How does a small protein hold on to an exposed, mostly acidic stretch of strands and loops, where water competes for every polar group and hydrophobic side chains are scarce? That was the problem posed by this site on a PaaI family thioesterase from Actinomycetes.

Target: MSETQPFADHLGITVDDTTVRVTTTERHANVSGTVHGGLIATLVDMAMGRTVRAQLDDDASAATLQLSLTYLNAAEPGDTLIATAEIGKRGKAVVLLSAEVVTEDGRDIAEAVGTFTITSAG

Starting minibinder, 89 residues: MIKKVVELPKIDEELLRRRKANLEEDFEDAGVDVSVSIGEKDGKNVLIFEAETDDEDFEPEVEVVDSKDPAKVVRVLSRAKKALIRRLR

In silico complex, binder last:
Amino acid sequence: MSETQPFADHLGITVDDTTVRVTTTERHANVSGTVHGGLIATLVDMAMGRTVRAQLDDDASAATLQLSLTYLNAAEPGDTLIATAEIGKRGKAVVLLSAEVVTEDGRDIAEAVGTFTITSAG
Amino acid sequence: MIKKVVELPKIDEELLRRRKANLEEDFEDAGVDVSVSIGEKDGKNVLIFEAETDDEDFEPEVEVVDSKDPAKVVRVLSRAKKALIRRLR
Repeated sequence: MSETQPFADHLGITVDDTTVRVTTTERHANVSGTVHGGLIATLVDMAMGRTVRAQLDDDASAATLQLSLTYLNAAEPGDTLIATAEIGKRGKAVVLLSAEVVTEDGRDIAEAVGTFTITSAG
Repeated sequence: MIKKVVELPKIDEELLRRRKANLEEDFEDAGVDVSVSIGEKDGKNVLIFEAETDDEDFEPEVEVVDSKDPAKVVRVLSRAKKALIRRLR
């Protein structure tokens, strides 16, 4: 855990390198009592973003252009969710990624694809 | 026979059992016949994946996970699962 990020801290999200993790509680639940889909999307965005930024020089930045998630199974409060991402195709200005969210005990929660833009300083 | 062995640091037995059950469910949902069993070797837990093949026995593949970090364990198990589904489908 190298950097403080208020949004991630508020949600209880931690990171190790590019892997993103949260142990969920009732505060992460939607009205139906399962873990909110928006939290899962946040994990995906962070995992992809960290994966892209790990490949960039200090004078470059990356921003989310598009995320598309397929929710496979509901997560329950108490589950520990783990998000990881991989670069699929890297262009000069655009990076395509895939990601998955899985519980610590191995249930598939979501799969995702995303597109990130790369902007050089200047 | 295809056999994959994943060696893990000693972890909570309940978590290990749940991982086994979830792997078995995923193989069933994917339509592949893979058995998952739990063993012990040299003070470590092992997860053993076995699948029957029509023609031949293959040399067992062994992967060792040196970390108790749940994220690393899940990634290794997920990769093993996906590789077996792809191979047997």

Every structure and binding outcome here was computed, and nothing was measured. Each trial mutated the baseline, meaning the best design so far, which initially faced the target with two helices and a loop.

The first trial combined L15I and A71L. Binder L15 had rested against target E104 and D105, and A71 against target I82. The predicted grip loosened sharply. No reliable pose emerged, so neither the branched isoleucine nor the larger leucine could be blamed individually.

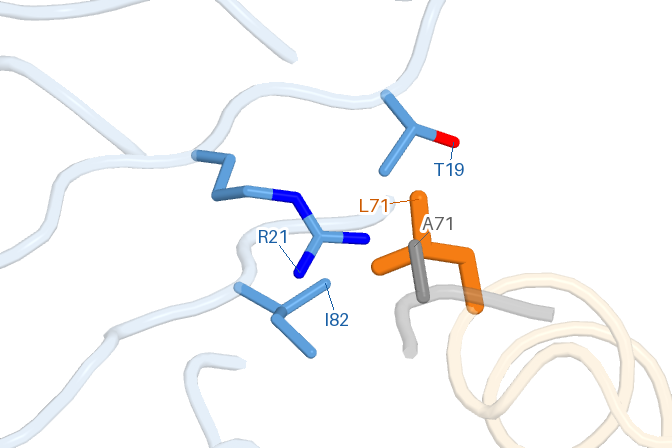
A71L near target T19, R21 and I82, with the old side chain gray, the new one orange and target residues blue. These views use one predicted model apiece and draw its polar contacts as dashes; the text follows the consensus of the predictions, so the two can differ.

Next came P70Y and K82R. The proline had touched target R21 and E104, and the lysine had paired with target E100. Modelled binding dropped steeply, leaving the placement uncertain. Since arginine preserved the charge, the bulky tyrosine was a plausible, unproven suspect.

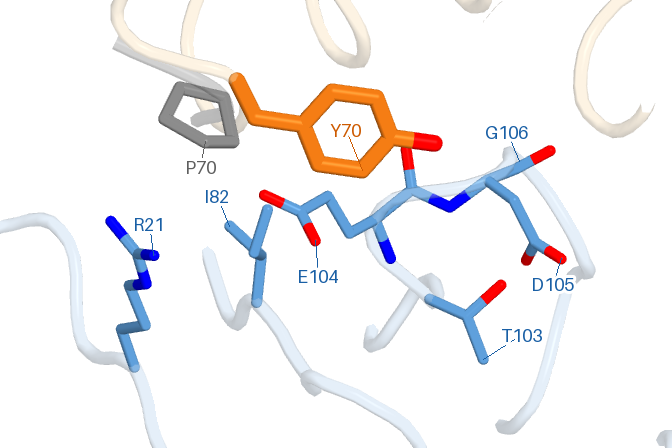
P70Y overlaid on the earlier pose, near target R21, I82 and E104.

R18A and V74A removed a salt bridge to target D105 and a side chain nestled against target I82, V102 and E104. The pair was predicted to reduce affinity greatly. No dependable complex formed, perhaps because alanine could supply neither the charge nor the hydrophobic cover.

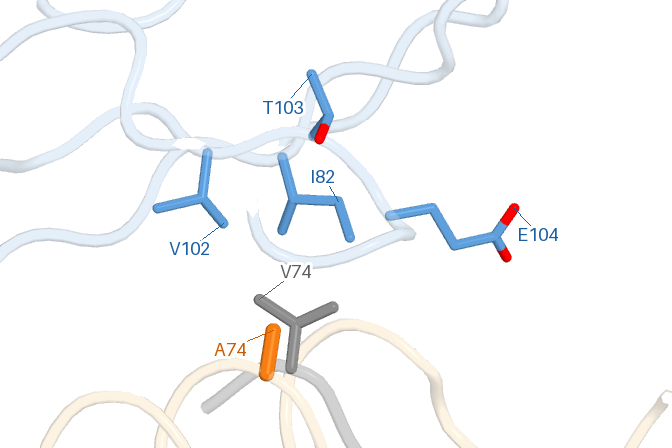
V74A near target I82, V102 and E104.

S78V and K82R altered two partners of target E100, one hydrogen bonded and one salt bridged. What followed was a computed impairment, with no settled pose. Valine lacks serine's hydroxyl, which may have mattered beside a carboxylate.

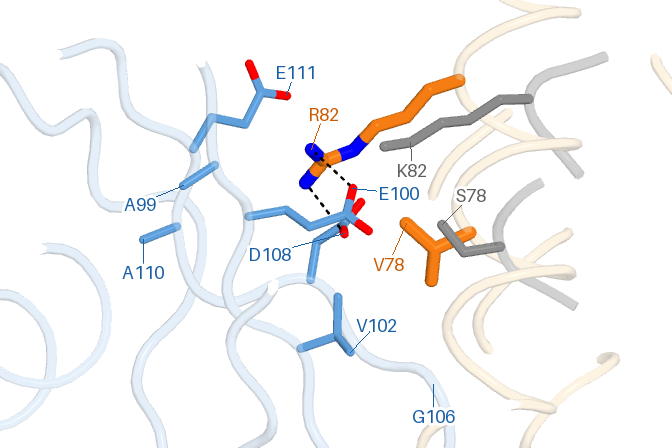
S78V and K82R near target E100, V102 and D108.

R75L and K81R replaced residues that lay against target T84 and paired with target D108, respectively. This binder was expected to bind far more weakly. Its position was unresolved, though losing a positive charge over an acidic surface could have contributed.

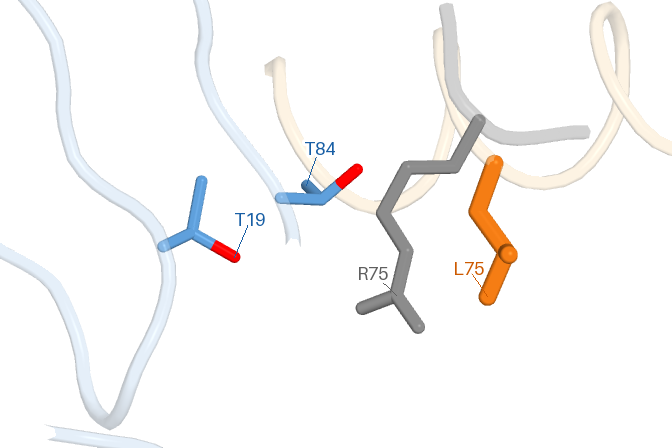
R75L overlaid on the earlier pose, near target T19 and T84.

L15A, R19E and D26K all fell in the first helix. L15 and R19 had contacted target E104 and D105, while D26 sat near the like charge of target D108. The modelled hold became much looser, without a trustworthy pose. Any benefit from lysine may have been outweighed by a shortened side chain at 15 and a new acid facing the acidic loop.

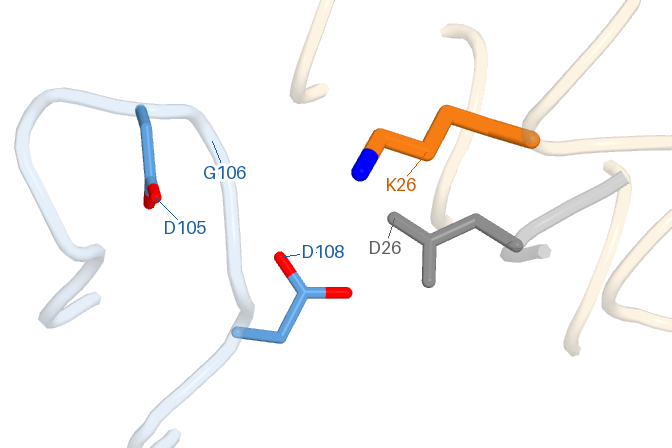
D26K near target D105, G106 and D108.

L15Q was then tried with D69F. The leucine had leaned on target E104 and D105, and the aspartate had bridged to target R21 while lying near target D16. Predicted binding fell heavily. The docking was ambiguous, but phenylalanine could not have kept that salt bridge.

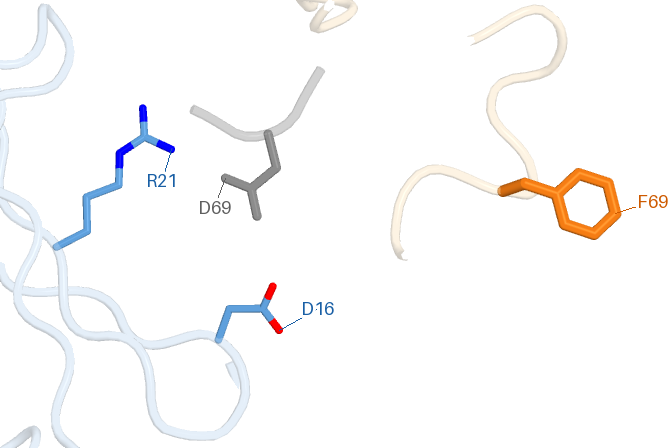
D69F overlaid on the earlier pose, near target D16 and R21.

R18N, N22F and D69E changed the partners of the target's D105 side chain, D105 backbone and R21, respectively. The computed effect was strongly affinity-reducing. No clear arrangement survived, possibly because two polar links to the loop were disturbed together.

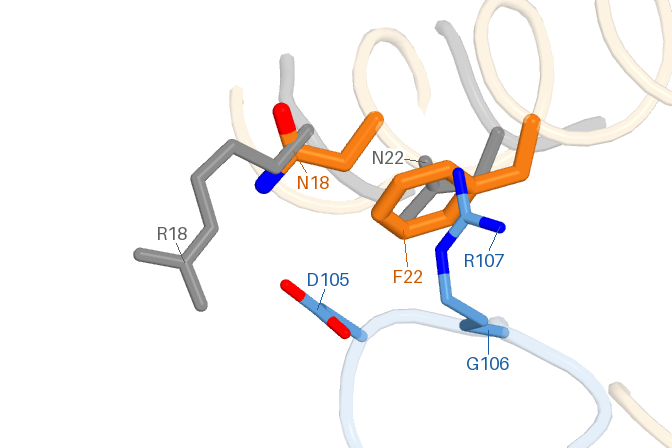
R18N and N22F near target D105, G106 and R107.

N22Q and K81R lengthened the side chains that bonded to the target's D105 backbone and D108 carboxylate. The predicted consequence was severe impairment, again with no firm pose. Both kept their chemical character, suggesting that reach or shape mattered at one or both positions.

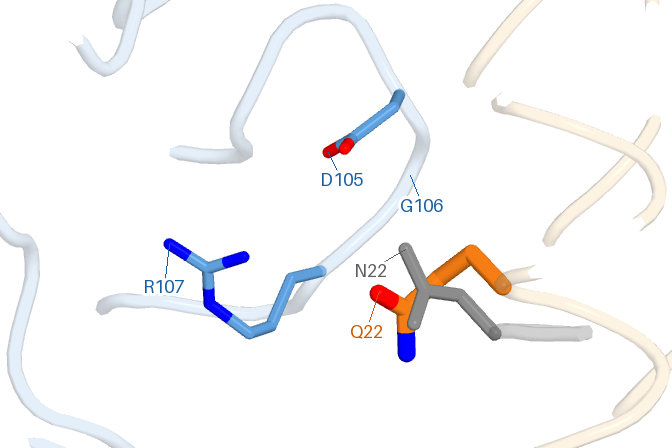
N22Q near target D105, G106 and R107.

D69H and R75S replaced the partner of target R21 and the arginine over target T84. The variant was predicted to bind more weakly than the baseline. It could not be placed reliably, so the loss of two charged side chains was only a possible explanation.

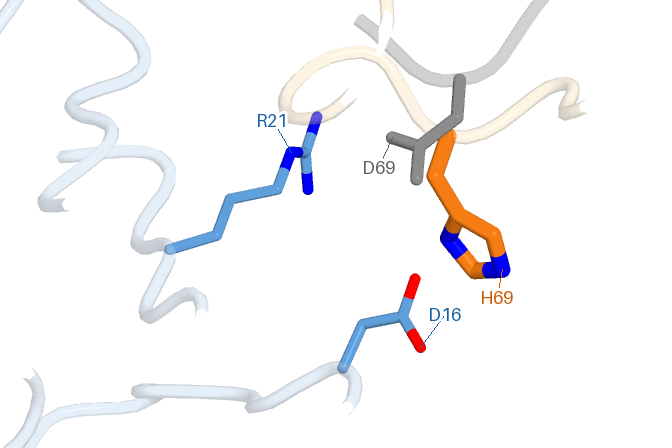
D69H near target D16 and R21.

A71I and K82N changed a small contact with target I82 and a salt bridge to target E100. The computed grip slackened greatly, and no convincing pose remained. Isoleucine's branching can be awkward in a helix, and asparagine is uncharged, so either could have been responsible.

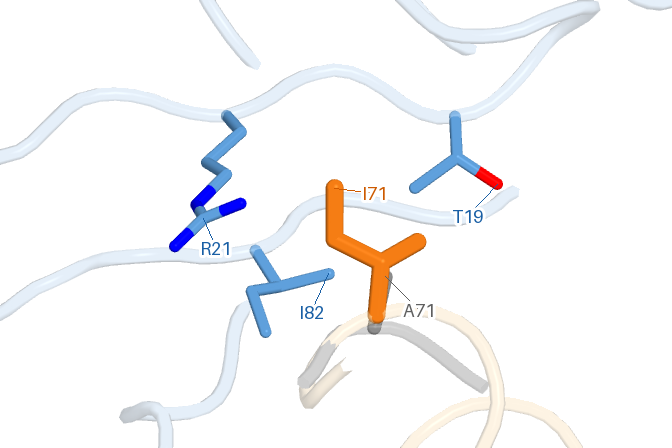
A71I near target T19, R21 and I82.

R19Y and D26N came next. R19 had bonded to the target's E104 backbone and touched D105, while D26 faced target D108. Modelled binding rose greatly, and this became the baseline. Y19 kept the backbone bond and extended its packing to target G106, while N26 hydrogen bonded to target D108. Broader packing and relief of repulsion probably both helped, though they were not separated.

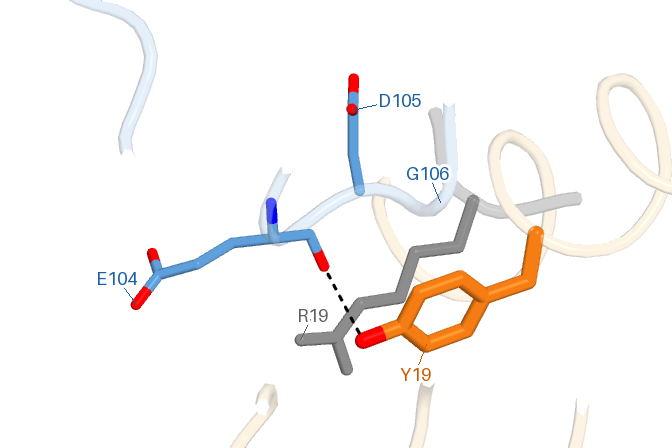
R19Y near target E104, D105 and G106.

R18K, A71L and V73I followed. R18 had been touching target D105, A71 only target I82, and V73 nothing consistently. The set was predicted to enhance affinity and was carried forward. K18 still touched target D105 and I73 made no steady contact, but L71 spread across target D16, T19, R21 and I82. Binder R75 gained a salt bridge to target D16, while K82 lost its bridge to target E100. The leucine's wider coverage seemed the likeliest benefit, although the same mutation had fared poorly alongside L15I in the starting design.

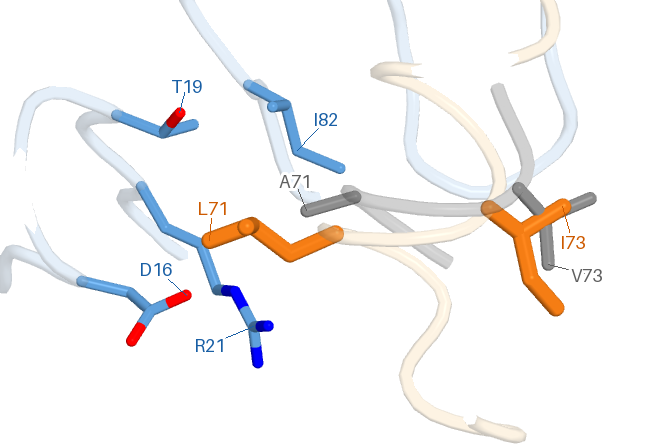
A71L and V73I, with target D16, T19, R21 and I82.

The binder was then changed by K18R and K82R. K18 had rested on target D105, while K82 paired with target E86 and touched E100. The modelled result was an enhancement, and both were kept. The restored R18 formed a salt bridge with target D105, and R82 held its contacts while adding a hydrogen bond to target T84. Arginine's broad charged head may have suited both places. K82R had appeared in two losing pairs, so its value apparently depended on context.

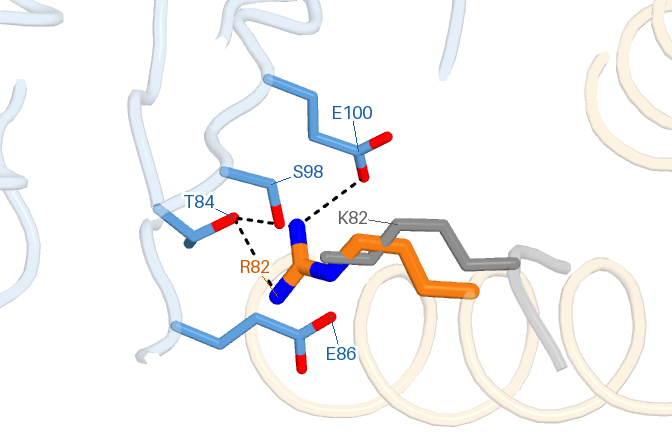
K82R near target T84, E86 and E100.

P70S and S78N replaced a proline against target E104 and a serine bonded to target E100. This binder was expected to bind much more weakly. S70 gained a hydrogen bond to target E104, but N78 lay against target V102 instead of bonding to E100, and binder R75 and R82 lost contacts with target T84. Losing proline's rigidity or enlarging the serine may have unsettled the second helix.

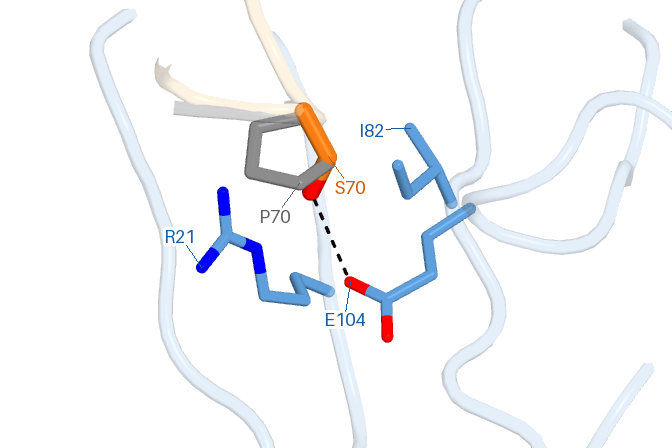
P70S near target R21, I82 and E104.

L71A and R75A trimmed residues that together covered target D16, T19, R21, I82 and T84. The predicted grip loosened. A71 reached only target I82, and A75 merely grazed target T84, with its salt bridge and hydrogen bonds gone. Uncovering that strand surface probably explained the loss.

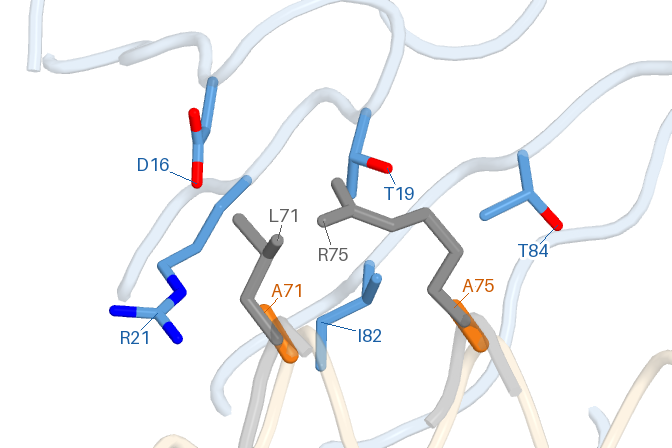
L71A and R75A near target D16, T19, R21, I82 and T84.

L23F was tried alone, at a position without steady target contact. Computed binding rose, giving a new baseline. F23 settled on target G106, and binder N26 gained a bond to the target's D108 backbone, although some contacts faded, including binder S78's bond to target E100. Glycine leaves its backbone exposed, which likely suited a flat ring.

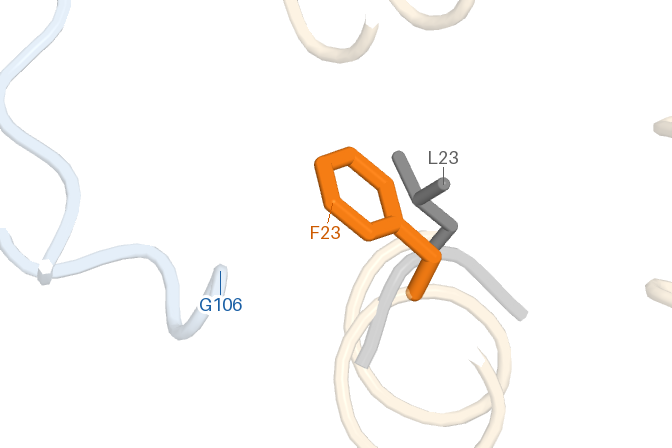
L23F beside target G106.

R75F and R79V replaced one arginine engaging target D16, T19 and T84 and another that just brushed target E86. The modelled effect was a large loss of affinity, with no credible pose. Removing two positive charges from this acidic face was a likely cause.

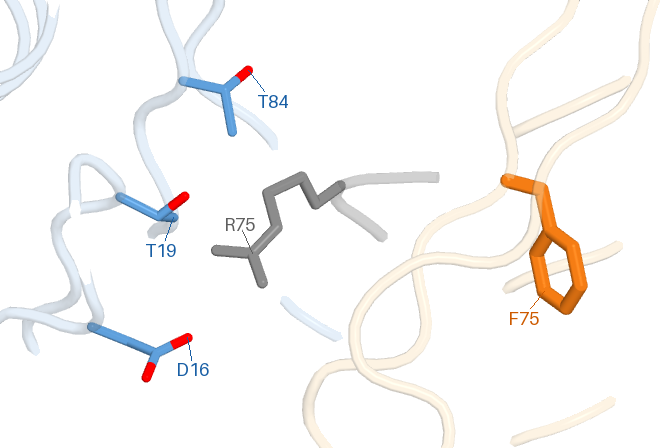
R75F overlaid on the earlier pose, near target D16, T19 and T84.

Y19F and D69R altered the tyrosine bonded to the target's E104 backbone and the aspartate paired with target R21. Predicted binding suffered badly, and the pose became indeterminate. Phenylalanine lacked the hydroxyl, and arginine would have faced another positive charge, so either might have done the damage.

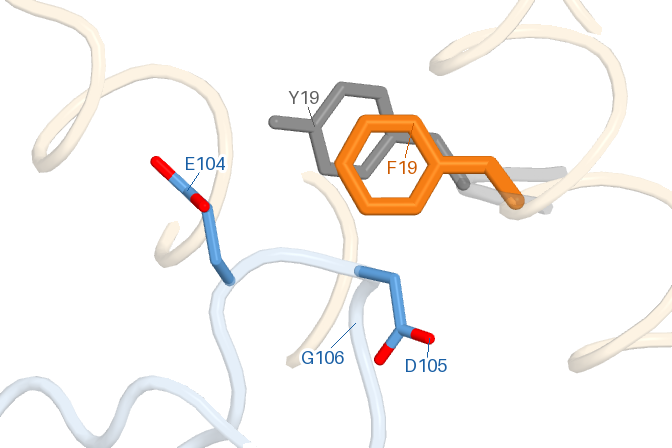
Y19F near target E104, D105 and G106.

The best design overall was the L23F baseline, carrying R19Y, L23F, D26N, A71L, V73I and K82R. It had a confidently modelled interface and was predicted to bind far better than the start.

Final sequence: MIKKVVELPKIDEELLRRYKANFEENFEDAGVDVSVSIGEKDGKNVLIFEAETDDEDFEPEVEVVDSKDPLKIVRVLSRAKRALIRRLR

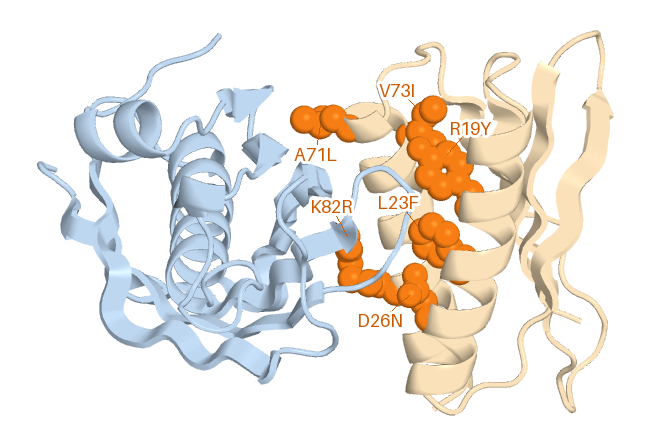
The final complex, target pale blue and binder pale orange, with side chains that differ from the start as orange spheres.

On the target's E104 to D108 loop, the predictions favored aromatic cover and neutral hydrogen bonding. That meant binder Y19 and F23 over target G106, Y19 and N22 bonding to backbone, and N26 meeting target D108. Binder L15 and R18 supplied packing and charge at target D105. Only F23's benefit was isolated.

On the strands, they favored a compact hydrophobic center, with binder L71 and V74 around target I82 and V102, and P70 against target E104. Complementary charges surrounded it: binder R75 for target D16, K81 for target E100 and D108, R82 for target E86 and E100, R86 for target E86, and D69 for target R21.

The predictions argued against facing the acidic loop with acids, trimming the hydrophobic center, or stripping the charge from binder position 75. Every variant altering binder L15, N22, D69, P70, S78 or K81 also scored as weaker in the models, but always with accompanying mutations, so those positions are best treated with caution rather than as individually essential.